# Reading a minibinder interface, one side chain at a time

The target was the molybdopterin synthase sulfur carrier subunit from Bacteroidota: MEITVLAFGIAKDIFGRESVQISLGKNTDIASLKEILEEQYPKLKELASYMIAVNDEYAHADIVINTGDEIAIIPPVSGG

The starting design was an 81-residue minibinder: PSEEERRERERLKRELVERGIEFMNAGLRAESARRRLREIIEGRAPGSVEELERLIKDYEEYRRIEKINMRAIKRLLRLLF

The site on the target combined a nonpolar patch (Met51, Ala53 and Ile74, all in strands) with loops carrying Phe8, Tyr58, His60 and the acidic residues Asp56, Glu57, Asp62 and Glu70. The binder met it with two helices. The first laid Phe23 against the nonpolar patch, while the second ran past target Glu57 and Asp56 toward Phe8.

All structures were computed, and effects on binding were inferred from those models rather than measured. Each mutant was made from the best design so far, called the working design.

## 1. Glu66Lys + Ala72Glu

Glu66Lys + Ala72Glu sharply reduced predicted binding. Binder Glu66, in the second helix, had sat near the like-charged target Glu57, but it had also hydrogen-bonded to the backbone of target Tyr58. Binder Ala72 had made no steady contact. The mutant could not be placed reliably on the target, and the effects of the two edits could not be separated.

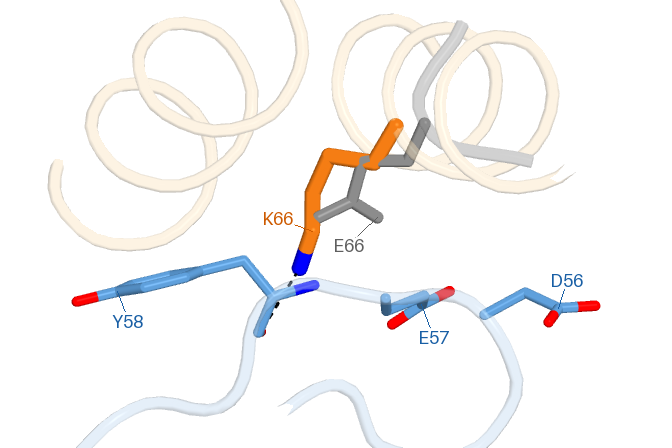
Glu66Lys beside target Asp56, Glu57 and Tyr58, with the old side chain gray, the new one orange and target residues blue. Dashes in these pictures mark polar contacts in a single prediction; the description keeps to bonds found in a majority of the models.

## 2. Met24Glu + Phe81Tyr

With Met24Glu + Phe81Tyr, predicted binding improved greatly, and this became the working design. At the binder's C-terminus, Tyr81 kept the contact with target Gly9 and added a backbone hydrogen bond to target Lys12. In the first helix, Glu24 only grazed target Met51 and Tyr58, whereas Met24 had rested against Tyr58.

Elsewhere, the backbone of binder Gly27 gained a hydrogen bond to target His60, and binder Arg63 gained one to the Tyr58 backbone, although binder Phe23 drew away from target Ala53 and Ile74. Either edit, or both, may have driven the gain.

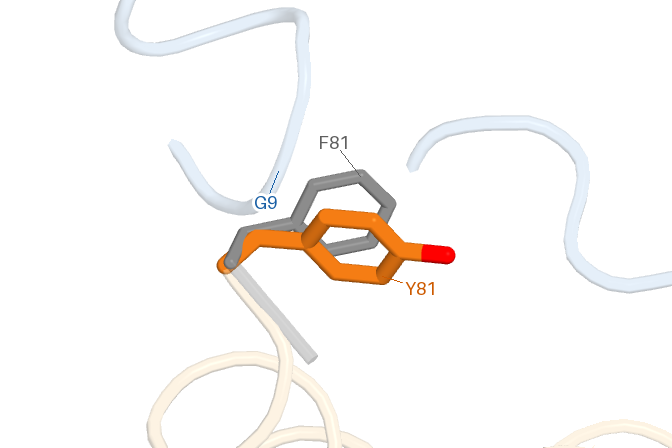
Phe81Tyr next to target Gly9.

## 3. Ile73Val + Tyr81Val

Predicted binding was greatly reduced by Ile73Val + Tyr81Val. In the second helix, Val73 scarcely reached target Ile74, which the longer isoleucine had pressed against. Binder Val81 lost both the contact with target Gly9 and the hydrogen bond to Lys12. Shortening either side chain could have loosened this end of the interface.

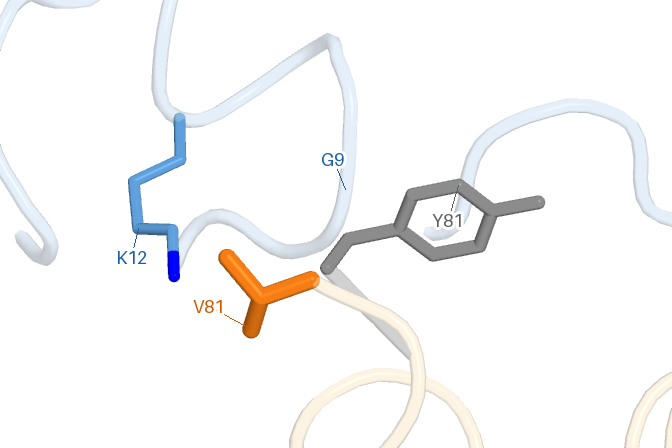
Tyr81Val with target Gly9 and Lys12.

## 4. Arg63Lys

Arg63Lys left predicted binding essentially unchanged and was not adopted. Lysine at this second-helix position preserved the salt bridge with target Glu57 but gave up arginine's hydrogen bond to the backbone of target Tyr58. The positive charge therefore seemed to matter more than the extra bond.

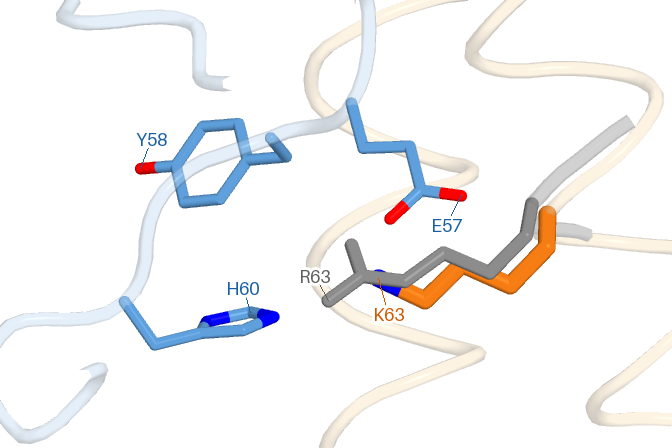
Arg63Lys near target Glu57, Tyr58 and His60.

## 5. Gly27Leu + Arg34Ile

The first-helix pair Gly27Leu + Arg34Ile reduced predicted binding. Binder Leu27 reached target Tyr58, but the backbone hydrogen bond to His60 disappeared, and binder Ile34 could not replace arginine's salt bridge with target Asp62. New contacts elsewhere, including a hydrogen bond from binder Glu24 to target Ser78, apparently did not make up for the losses.

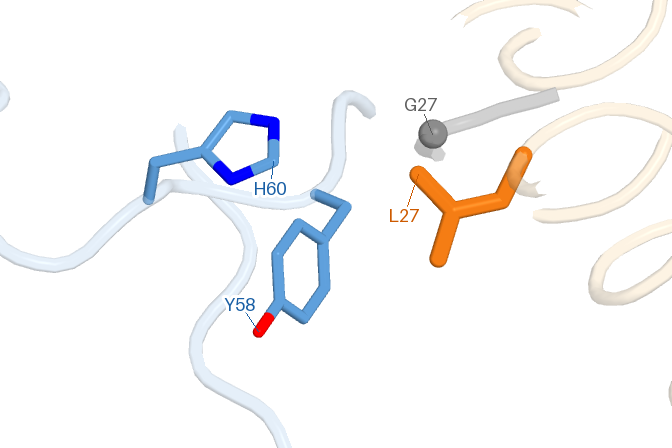
Gly27Leu alongside target Tyr58 and His60.

## 6. Met70Leu

Met70Leu strongly reduced predicted binding. From the second helix, methionine had touched target Ala53, Asp56 and Ile74. Leucine no longer reached Ala53, and the hydrogen bond between binder Gly27 and target His60 also went. Leucine is similarly nonpolar but branched, so it may have fitted this space less easily than the flexible methionine.

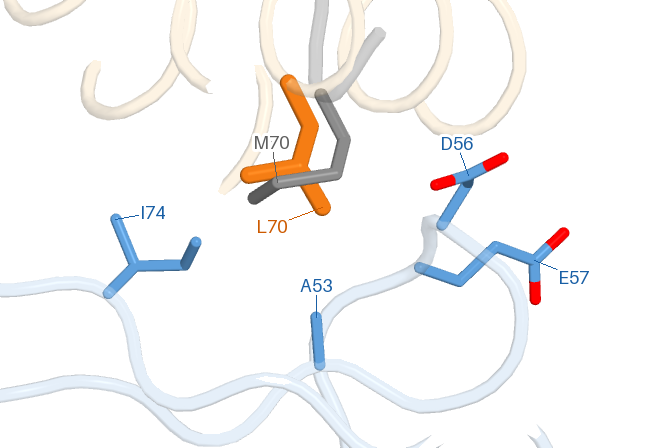
Met70Leu among target Ala53, Asp56, Glu57 and Ile74.

## 7. Met70Lys + Leu77Val

For Met70Lys + Leu77Val, predicted binding was heavily reduced, and no dependable complex emerged. Lysine would bring a charge toward the nonpolar target Ala53 and Ile74. Valine would shorten the binder side chain that had leaned on target Phe8, Ile74 and Pro75. Both were plausible costs, but neither was isolated.

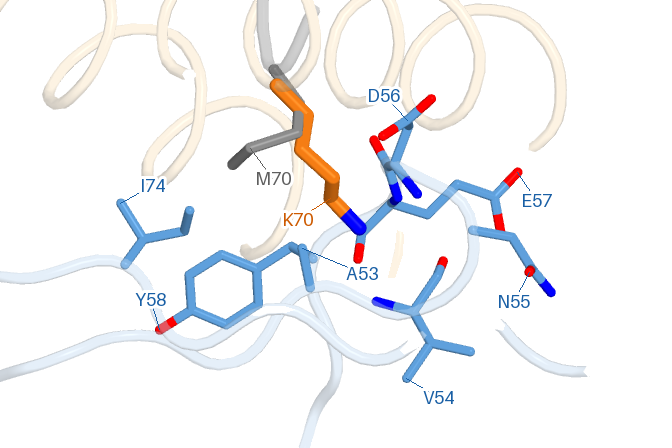
Met70Lys laid onto the working design's pose, near target residues including Ala53, Asp56 and Ile74.

## 8. Phe23Ala

Predicted binding was reduced in the Phe23Ala mutant. The binder's ring had spanned target Met51, Glu57 and Tyr58, while alanine only brushed Tyr58. Binder Met70 picked up a contact with that tyrosine, but the hydrogen bonds from binder Gly27 and Arg63 were lost. The ring probably both covered target surface and helped seat the helices.

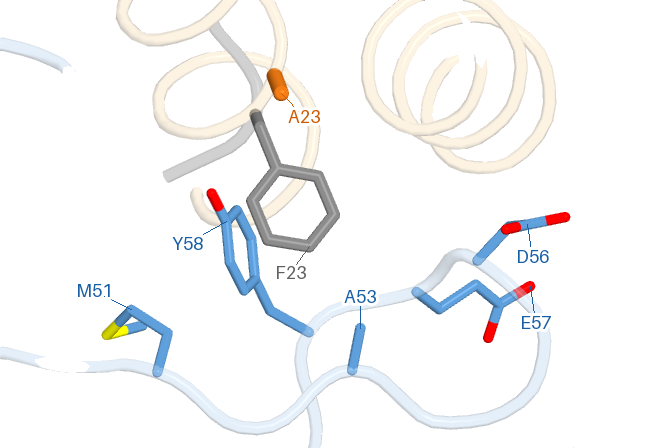
Phe23Ala facing target Met51, Ala53, Asp56, Glu57 and Tyr58.

## 9. Met70Ala

Met70Ala improved predicted binding and was carried into the working design. Alanine itself touched only target Asp56, giving up Ala53 and Ile74. However, binder Phe23 regained those same residues, and binder Lys67 formed a backbone-to-backbone hydrogen bond with target Asp56.

A small side chain here may have let its neighbours settle closer to the target. That would also fit the leucine result, since leucine gave up contact while remaining bulky.

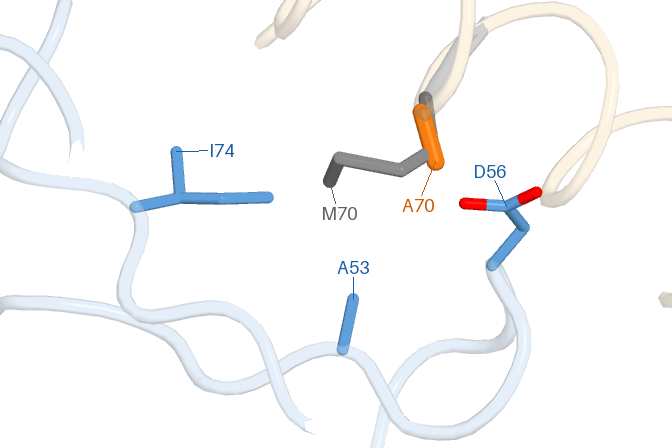
Met70Ala with target Ala53, Asp56 and Ile74.

## 10. Ile73Asn + Lys74Gly

Together, Ile73Asn + Lys74Gly reduced predicted binding by a wide margin. Binder Ile73 had made a nonpolar contact with target Ile74, and binder Lys74 had lain against target Phe8 while forming salt bridges with Asp56 and Glu70. The mutant docked differently, with Asn73 skimming target Asp56 and the Gly74 backbone hydrogen-bonding to it. Lost packing, lost charge pairing and glycine's tendency to weaken helices could all have contributed.

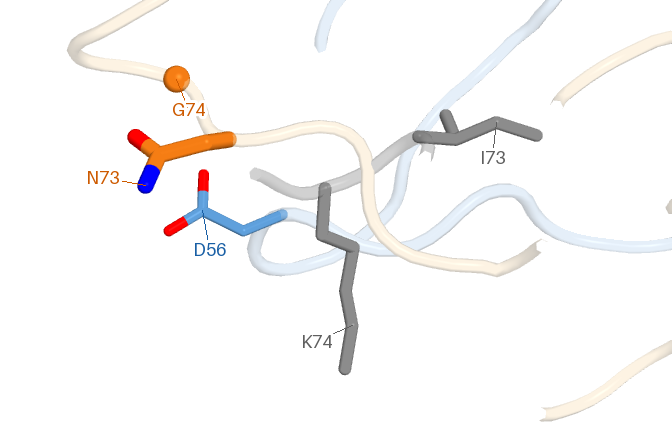
Ile73Asn + Lys74Gly near target Asp56, with the old binder laid onto the new pose.

## 11. Val17Pro + Gly27Lys

Val17Pro + Gly27Lys left predicted binding severely reduced, with no trustworthy placement of the binder. Binder Val17 had touched target Ser78, and proline, which lacks a backbone amide hydrogen, could have distorted the first helix. Lysine may also have crowded the spot where binder Gly27 approached target His60.

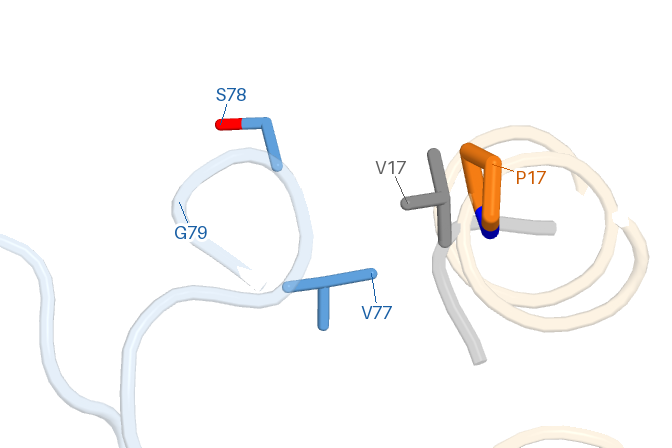
Val17Pro beside target Val77, Ser78 and Gly79.

## 12. Glu31Arg + Arg63Lys

Predicted binding improved with Glu31Arg + Arg63Lys, and both edits joined the working design. In the first helix, Glu31 had held a negative charge near target Asp62. Arginine kept the contact with target His60 and formed a salt bridge with Asp62, while binder Arg34 lost its own. Binder Lys63 still paired with target Glu57.

Because Arg63Lys alone had made little difference, the charge reversal was the likelier source of the gain, though that earlier comparison preceded Met70Ala.

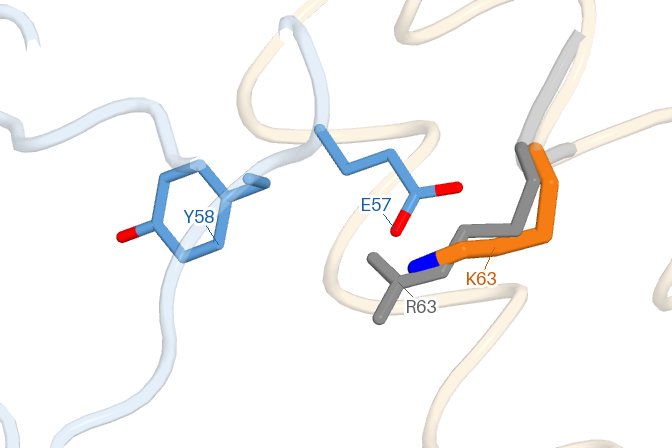
Arg63Lys next to target Glu57 and Tyr58.

## 13. Arg71Trp

The single edit Arg71Trp greatly reduced predicted binding. This second-helix arginine had formed a salt bridge with target Asp56, which a bulky, neutral tryptophan cannot do. That loss was a likely cause, though the mutant's complex was too uncertain to show any new contacts.

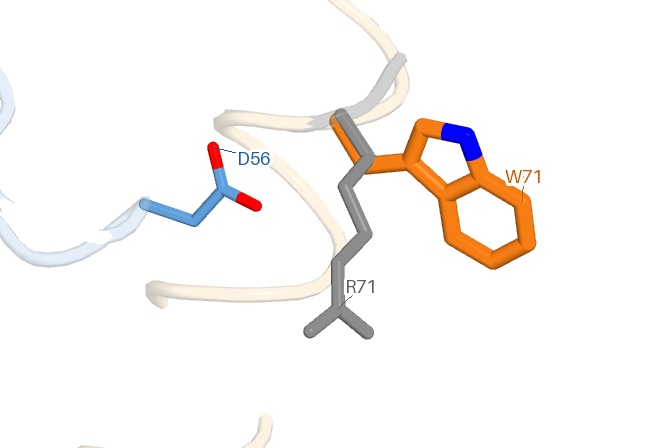
Arg71Trp laid onto the working design's pose, beside target Asp56.

## 14. Arg78Trp

With Arg78Trp, predicted binding was steeply reduced, and the model found no convincing bound arrangement. Binder Arg78, near the end of the second helix, had rested on target Phe8. Tryptophan can also lie against an aromatic ring, so that contact alone did not explain the result.

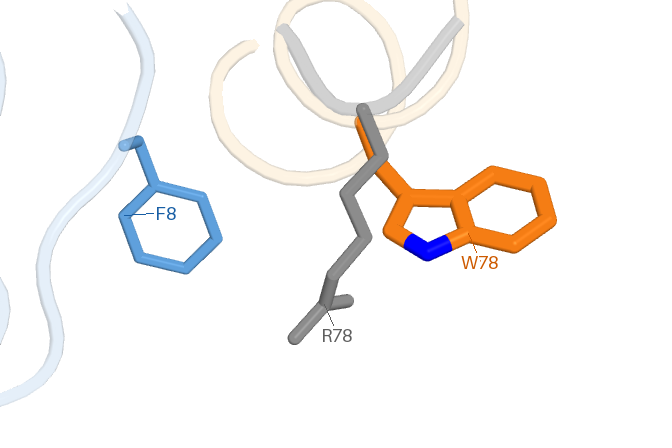
Arg78Trp laid onto the working design's pose, next to target Phe8.

## 15. Glu24Leu

Glu24Leu brought a large reduction in predicted binding. Binder Glu24 had touched target Tyr58 in the working design, but the mutant adopted a different pose in which leucine had no lasting target contact. Taken with the gain that accompanied Met24Glu, this suggested that glutamate suited the position better than a nonpolar side chain. The contacts did not show why.

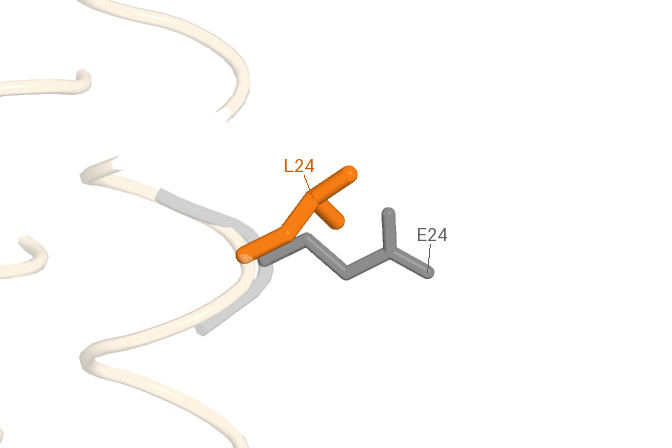
Glu24Leu with the old binder laid onto the new pose and no target residue close enough to draw.

## 16. Phe23His

Predicted binding was drastically reduced by Phe23His, and the binder's position became uncertain. Phenylalanine had contacted target Met51, Ala53, Glu57, Tyr58 and Ile74. Histidine kept a ring, but a smaller and more polar one that probably suited this largely nonpolar surface poorly. Alongside Phe23Ala, the result pointed to a need for both size and hydrophobicity.

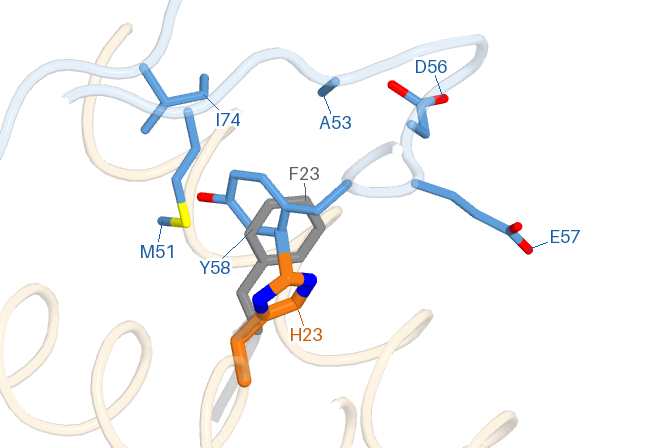
Phe23His among target Met51, Ala53, Asp56, Glu57, Tyr58 and Ile74.

## What this target wants from a binder

The best design was mutant 12, which carried Met24Glu + Glu31Arg + Arg63Lys + Met70Ala + Phe81Tyr. Its predicted binding was greatly improved over the start, and its interface was modelled with confidence.

Its sequence was: PSEEERRERERLKRELVERGIEFENAGLRARSARRRLREIIEGRAPGSVEELERLIKDYEEYKRIEKINARAIKRLLRLLY

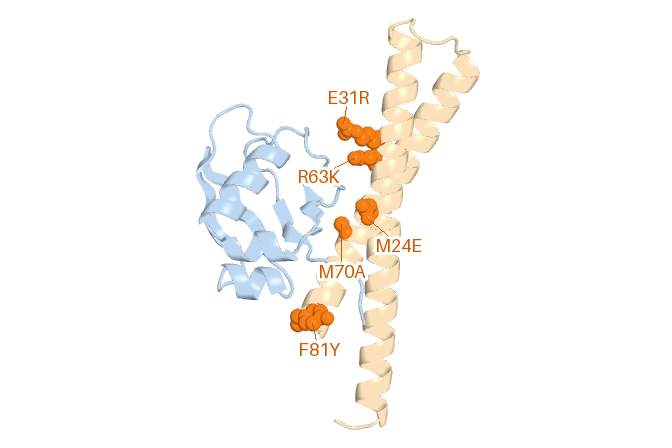
The whole final complex, with the target pale blue, the binder pale orange and side chains that differ from the start as orange spheres.

The predictions favored a large nonpolar ring at binder position 23, covering target Met51, Ala53, Tyr58 and Ile74, with a small alanine at binder position 70 apparently leaving it room. Binder Ile73 and Leu77 extended the nonpolar contact across target Ile74, Pro75 and Phe8, while binder Tyr81 reached target Gly9 and Lys12. The backbone of binder Gly27 met target His60. Positions 27, 73, 77 and 81 were only changed in paired edits, so their individual preferences remained less certain.

Around that core, the models favored positive side chains facing the target's acids: binder Arg31 toward Asp62, lysine or arginine at 63 toward Glu57, Arg71 toward Asp56, and Lys74 toward Asp56 and Glu70. Not every binder acid was a liability, since glutamate was favored at position 24 and Glu66 kept its hydrogen bond to the target backbone.

The predictions argued against alanine or histidine at binder position 23, leucine at 24 or 70, and tryptophan at 71 or 78. Paired edits also suggested caution about enlarging Gly27, shortening the nonpolar side chains near the C-terminus, or introducing proline or glycine into the helices.